Biochemist: The target is an H-NS histone family protein, or possibly one domain of it, with this sequence: MTTAEALEKIYESLANDNVELDAAIKDLKAALAAEGLKEAVVEPTRLAQNNRQGRKLMQSYFKKKGVTVTFAA

The starting binder is an antibody Fv: VH: QVQLVQSGAEVKKPGASVKVSCKGSGYHFTLGHIHWVRQAPGQRLEWIGEIRPYNGDTKYNQKFKGRVTLTVDISASTAYMELSSLRSEDTAVYYCARSVQNEWTDVALFIWGQGTLVTVSS VL: DVVMTQSPLSLPVTPGEPASISCRSSQSLVASEGLIQLNWYLQKPGQSPQLLIYGASDRFSGVPDRFSGSGSGTDFTLKISRVEAEDVGVYYCMQTLQYPFTFGQGTKVEIK

Backbone model:
Amino acid sequence: MTTAEALEKIYESLANDNVELDAAIKDLKAALAAEGLKEAVVEPTRLAQNNRQGRKLMQSYFKKKGVTVTFAA
Amino acid sequence: QVQLVQSGAEVKKPGASVKVSCKGSGYHFTLGHIHWVRQAPGQRLEWIGEIRPYNGDTKYNQKFKGRVTLTVDISASTAYMELSSLRSEDTAVYYCARSVQNEWTDVALFIWGQGTLVTVSS
Amino acid sequence: DVVMTQSPLSLPVTPGEPASISCRSSQSLVASEGLIQLNWYLQKPGQSPQLLIYGASDRFSGVPDRFSGSGSGTDFTLKISRVEAEDVGVYYCMQTLQYPFTFGQGTKVEIK
């Protein structure tokens, strides 16, 4: 699947109490590698809430799973 | 645009039941939670409970002592609140509201329905 | 249940002047990861409530920057730097740390 498709799974999981999040991160990691990308760019407007500490917690979790996340301007 | 549209006003007698509907549009209905909040005349907002359409999981305010039942019909993108054994003090405007949440967010009710007046009178 | 206490309950204001609303909880609203489980809502006359602030200090999309939230633990404040006529209504704080979720009594802001 593409990085964009994998990110849609991420947004759905984040809107639903992180259901199946680890599987969605695994798919995102594979998509990034297949497309030669070093990081996933997340749209903050797609997040349930754009709270500053929540974004840091999310980034830390994804990094532990091997995915670097940045947020679009 | 994301909307929650509620069923119309109801007049009930004590001891009856009422079922209020809340139809969601503009988003995938299984995403997030639907909350129910009421407001009696001149009173503060009161949280009744929530349902997670994804799996039907519910949480209830114990004040209602099992008189409230929250359900969803996913195919109709509609949530329902049924309140039984109505009393005059149940006269209120009943709102549905939507949150999206996870372990890294708080709970916030960012979209509200227009409200449904339920009047309980003899 | 977590008791939420607002003050003042009535707040007459002159347009262009600042306003400040206090909300106090009977226990800390800080979750285990440090997230603050406190929201502010405005209910304008004849309308449904609308979200203003979540996480004690984060403005919801489209909320003007004259609204600001602050506080942690048990003491929280909503400030309006310059009140406008459209800001009239009843302001509620809400905690979402512990079931059942609970609201303050409301603070009615009106033009004097």

Where does it sit?

Structural biologist: It covers two target loops, Asn16 to Val19 and Ala48 to Asn51, and a hydrophobic helical patch formed by Leu14, Leu21, Leu57, Met58 and Tyr61. Numbering is sequential along each chain. Every structure and binding outcome here is computed, not measured.

Biochemist: What happens with heavy Val100→Tyr/Asn102→Tyr?

Structural biologist: That variant is predicted to weaken binding. In CDR-H3, the valine rests against target Ala15 and Ala48, while the asparagine hydrogen-bonds to the backbone of target Leu14. Two large rings may crowd the loop, but there is no reliable pose, and their effects cannot be separated.

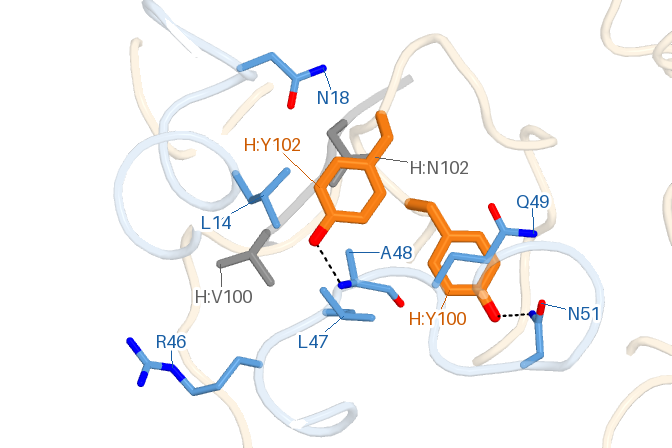
Heavy Val100→Tyr/Asn102→Tyr, with old side chains gray, new ones orange, and target residues, including Leu14, Asn18 and Ala48, blue. Each close-up shows one of several predicted models, with close polar atoms joined by dashes; a bond that most other predictions lack is treated as absent in the text.

Biochemist: And heavy Trp104→Phe?

Structural biologist: It is also predicted to weaken binding. This CDR-H3 tryptophan spans the hydrophobic patch and reaches target Asn18, Gly54 and Phe62. The variant cannot be placed confidently, so the smaller ring's contacts are unknown.

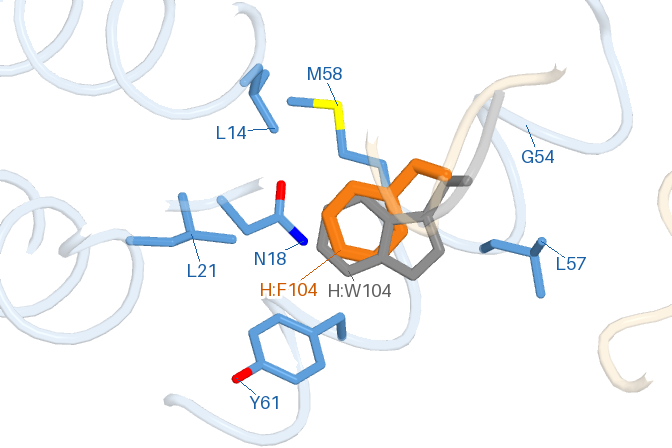
Heavy Trp104→Phe beside target Leu14, Leu21, Leu57, Met58 and Tyr61.

Biochemist: How about heavy His33→Arg, in CDR-H1?

Structural biologist: Predicted binding is about the same, so the starting design remains the parent sequence. Histidine touches and hydrogen-bonds to target Asp17. Arginine makes a salt bridge instead, but heavy Arg52 loses its hydrogen bond to the backbone of target Asn16, perhaps cancelling any gain.

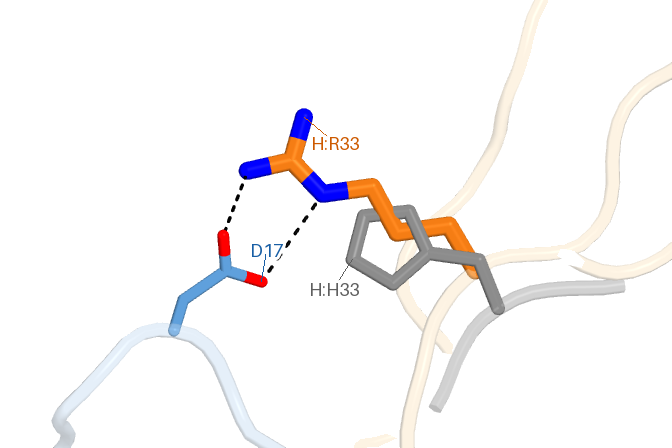
Heavy His33→Arg beside target Asp17.

Biochemist: What does heavy Gln101→Lys do?

Structural biologist: Binding is predicted to weaken. This CDR-H3 glutamine makes a backbone-to-backbone hydrogen bond with target Asp17. Lysine could in principle do likewise, and without a dependable pose the cause stays unclear.

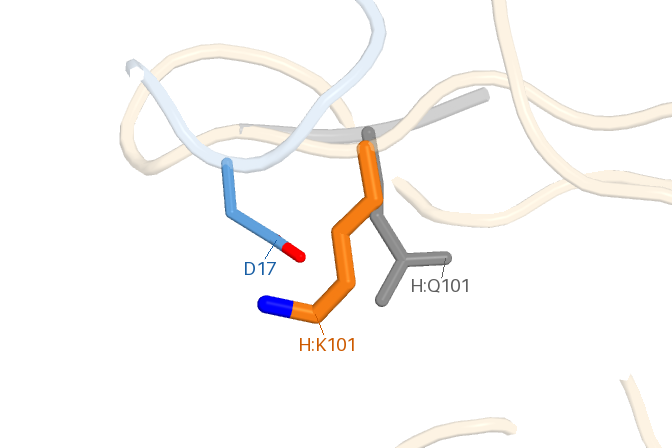
Heavy Gln101→Lys beside target Asp17.

Biochemist: And the combination heavy His33→Arg/Trp104→Phe?

Structural biologist: The pair is predicted to weaken binding. It alters residues facing both target Asp17 and the hydrophobic patch, and gives no trustworthy pose. The outcome resembles that of the phenylalanine alone.

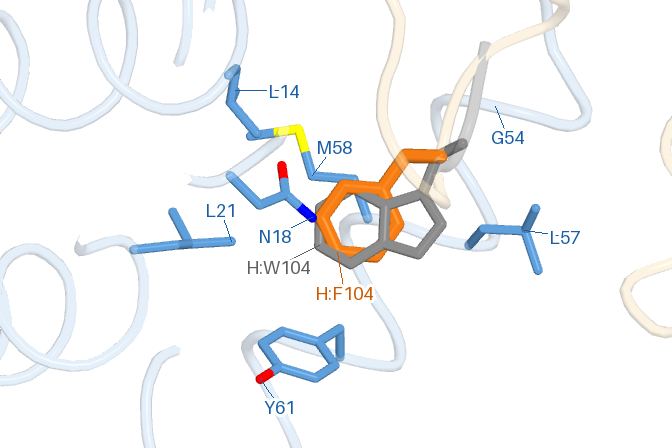
The pair's heavy Trp104→Phe mutation near target Leu14, Leu57 and Tyr61.

Biochemist: What about light Glu33→Asn, in CDR-L1?

Structural biologist: This is predicted to strengthen binding, and the variant becomes the parent sequence. Both residues lie against target Leu57 and use their backbone to hydrogen-bond with target Gln53, so the contacts don't explain it. A neutral side chain may be easier to accommodate beside a leucine.

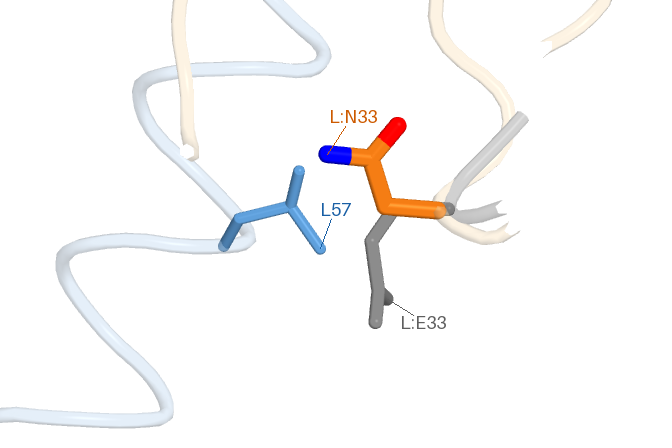
Light Glu33→Asn beside target Leu57.

Biochemist: From that parent sequence, heavy Tyr54→Arg?

Structural biologist: It is predicted to weaken binding. The CDR-H2 tyrosine covers target Asn16 and Val19, whereas arginine keeps only Val19. Heavy His33 also loses its packing against target Asp17. A flat ring probably fits this loop better than a flexible, charged chain.

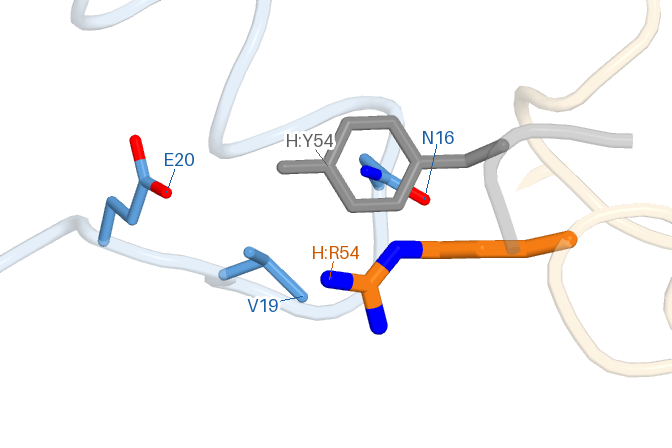
Heavy Tyr54→Arg near target Asn16, Val19 and Glu20.

Biochemist: How does heavy Trp104→Phe fare with light Asn33 present?

Structural biologist: Here predicted binding is essentially unchanged, and the parent sequence keeps tryptophan. Phenylalanine gives up target Asn18, Gly54 and Phe62 but still covers the hydrophobic patch, which apparently suffices in this background. Heavy Glu103 takes over from heavy Asn102 in packing against target Asn18.

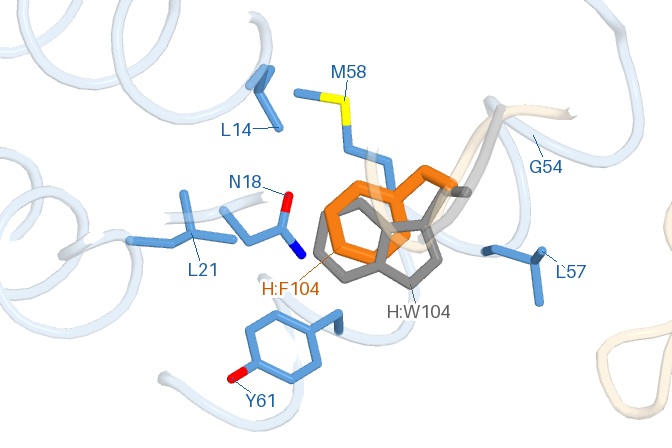
Heavy Trp104→Phe among target Leu14, Asn18, Leu21, Met58 and Tyr61.

Biochemist: And heavy Tyr54→Gly?

Structural biologist: That is predicted to weaken binding greatly. No reliable pose emerges, but glycine has no side chain to lay against target Asn16 and Val19, and it may also loosen CDR-H2.

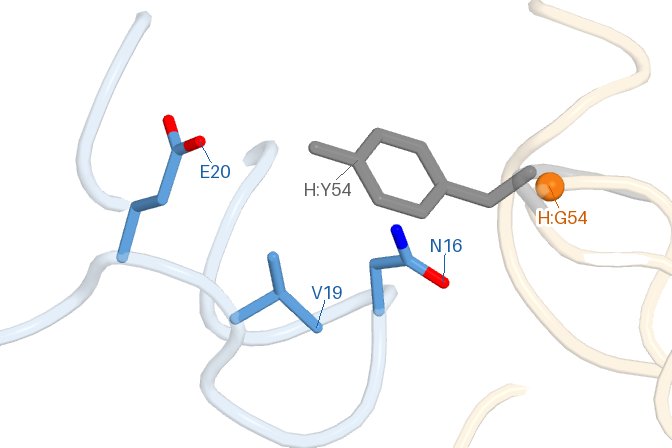
Heavy Tyr54→Gly near target Asn16, Val19 and Glu20.

Biochemist: What about heavy His28→Lys?

Structural biologist: The mutation is predicted to strengthen binding and joins the parent sequence. This CDR-H1 histidine has no consistent contact with the target, while lysine forms a salt bridge with target Glu12. Its length and positive charge likely bring that helical glutamate within reach.

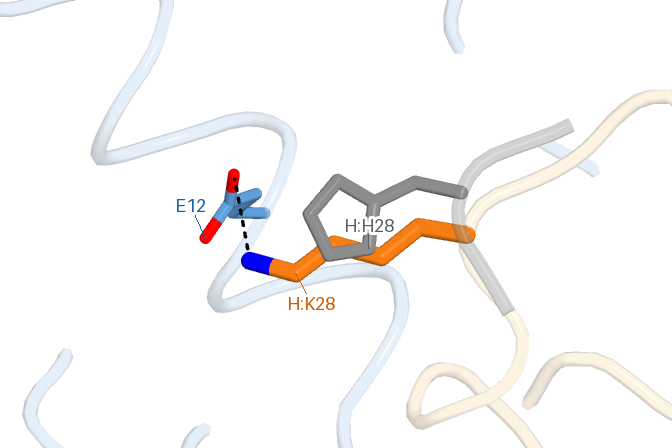
Heavy His28→Lys beside target Glu12.

Biochemist: And heavy His33→Asn?

Structural biologist: Binding is predicted to weaken. Asparagine only grazes target Asp17, apparently too short to keep histidine's hydrogen bond. Contacts around target Asn16 rearrange, and heavy Asp106 loses its backbone hydrogen bond to target Gln49.

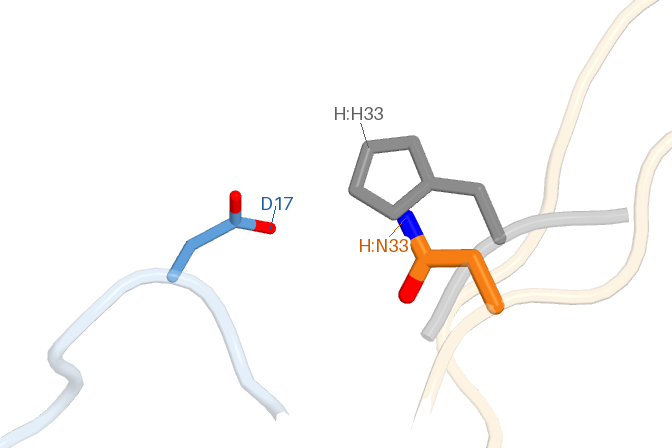
Heavy His33→Asn beside target Asp17.

Biochemist: What happens with heavy Trp104→Ser?

Structural biologist: It is predicted to weaken binding sharply. The pose is uncertain, but a small polar serine presumably leaves bare the hydrophobic patch that an aromatic ring can cover.

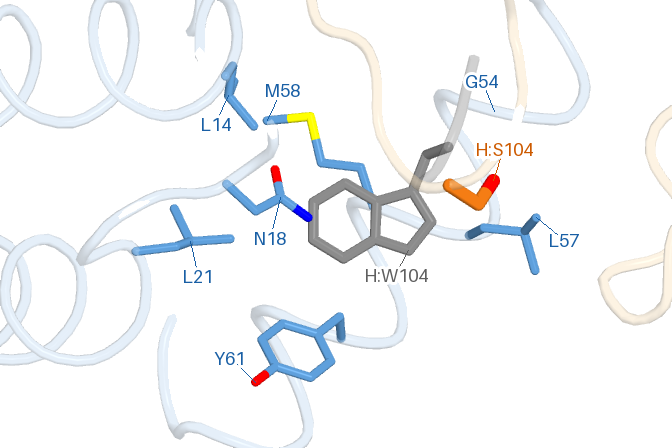
Heavy Trp104→Ser, overlaid on the parent sequence's pose, near target Leu14, Leu57 and Tyr61.

Biochemist: How about heavy Tyr54→His/light Leu35→His?

Structural biologist: Together they are predicted to weaken binding greatly. Heavy His54 keeps tyrosine's contacts and adds a hydrogen bond to target Asn16. In CDR-L1, leucine touches target Gln53 and Leu57, but histidine keeps only Gln53. Heavy Arg52 and light Tyr54 also lose hydrogen bonds to the target backbone at Asn16 and Asn50, respectively. These losses may outweigh the new bond, though neither mutation can be blamed alone.

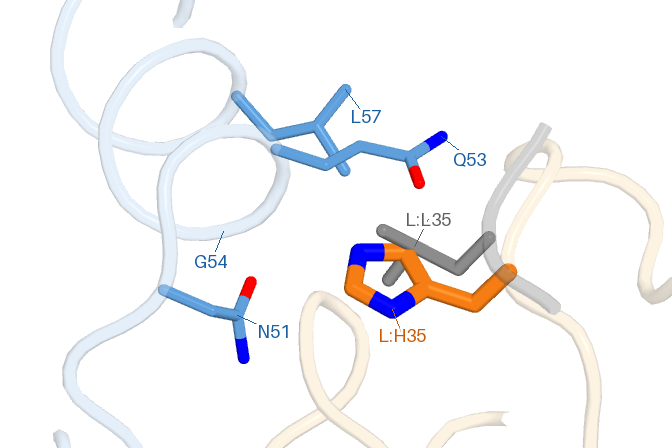
Light Leu35→His near target Asn51, Gln53, Gly54 and Leu57.

Biochemist: And heavy Gln101→Lys on the current parent sequence?

Structural biologist: Again it is predicted to weaken binding. Lysine keeps the backbone hydrogen bond and adds a salt bridge to target Asp17. However, heavy His33 loses its hold on that aspartate, and heavy Arg52 no longer packs against it. The new charge seems to compete with existing partners.

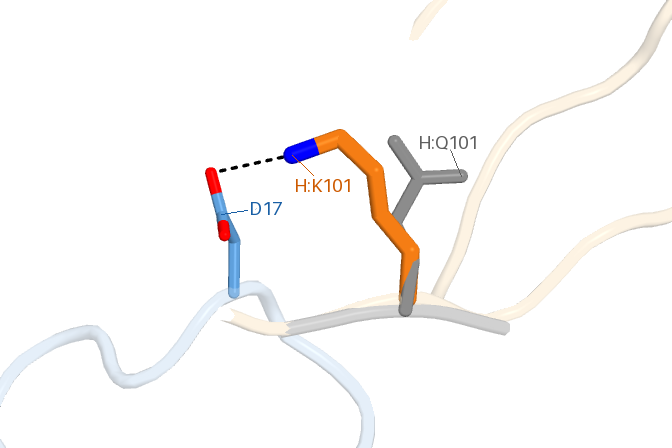
Heavy Gln101→Lys with target Asp17.

Biochemist: What about heavy Trp104→Phe/Asp106→Val?

Structural biologist: This variant is predicted to strengthen binding greatly and becomes the parent sequence. Phenylalanine covers the hydrophobic patch with a smaller footprint, and valine, also in CDR-H3, keeps aspartate's backbone hydrogen bond to target Gln49. No new contact explains the gain. Removing a charge may lower the cost of burying the loop, but no variant isolates the valine, so the credit belongs to the pair.

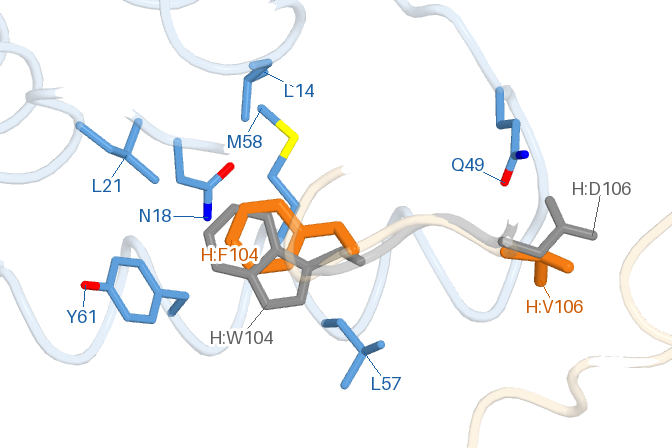
Heavy Trp104→Phe/Asp106→Val near target Leu14, Gln49, Leu57 and Tyr61.

Biochemist: And heavy Thr30→Pro/Asn102→His?

Structural biologist: Binding is predicted to weaken sharply. In CDR-H1, threonine brushes target Asn16, while proline makes no lasting contact. Histidine keeps asparagine's hydrogen bond and adds packing against target Leu14 and Asn18, but neighbouring heavy Gln101 trades its backbone-to-backbone bond with target Asp17 for a different hydrogen bond. Either proline's rigidity or histidine's bulk could distort the loops.

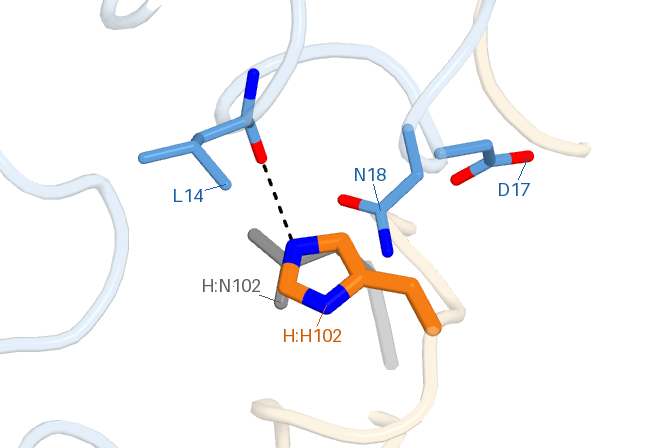
Heavy Asn102→His beside target Leu14, Asp17 and Asn18.

Biochemist: Which design ranks best overall?

Structural biologist: The one carrying light Glu33→Asn and heavy His28→Lys/Trp104→Phe/Asp106→Val. Its interface is modelled with confidence, and it is predicted to bind far more strongly than the start. Its sequence is: VH: QVQLVQSGAEVKKPGASVKVSCKGSGYKFTLGHIHWVRQAPGQRLEWIGEIRPYNGDTKYNQKFKGRVTLTVDISASTAYMELSSLRSEDTAVYYCARSVQNEFTVVALFIWGQGTLVTVSS VL: DVVMTQSPLSLPVTPGEPASISCRSSQSLVASNGLIQLNWYLQKPGQSPQLLIYGASDRFSGVPDRFSGSGSGTDFTLKISRVEAEDVGVYYCMQTLQYPFTFGQGTKVEIK

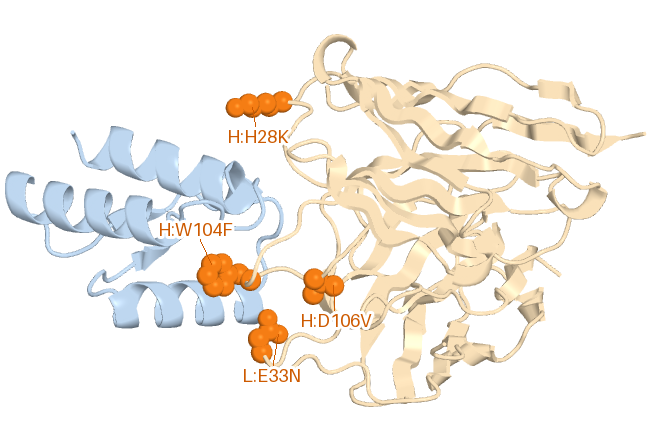
The whole final complex, with the target pale blue, the binder pale orange, and side chains that differ from the start as orange spheres.

Biochemist: So what does this target want from a binder?

Structural biologist: The predictions favor an aromatic ring at heavy 104 on the hydrophobic patch, best as phenylalanine paired with heavy Val106. Beside target Leu57 they favor uncharged light Asn33, with light Leu35 retained. Heavy Lys28 supplies a positive charge for target Glu12, and heavy Tyr54 a ring for target Asn16 and Val19. Target Asp17 is held by heavy Arg52, the backbone of heavy Gln101, and histidine or arginine at heavy 33.

On the heavy chain, the predictions disfavor serine at 104, glycine or arginine at 54, asparagine at 33 and lysine at 101. They also favor keeping heavy Val100 and Asn102 compact, although that evidence, like the case for light Leu35, comes only from paired mutations. An added salt bridge appears to help when it leaves the existing contacts intact.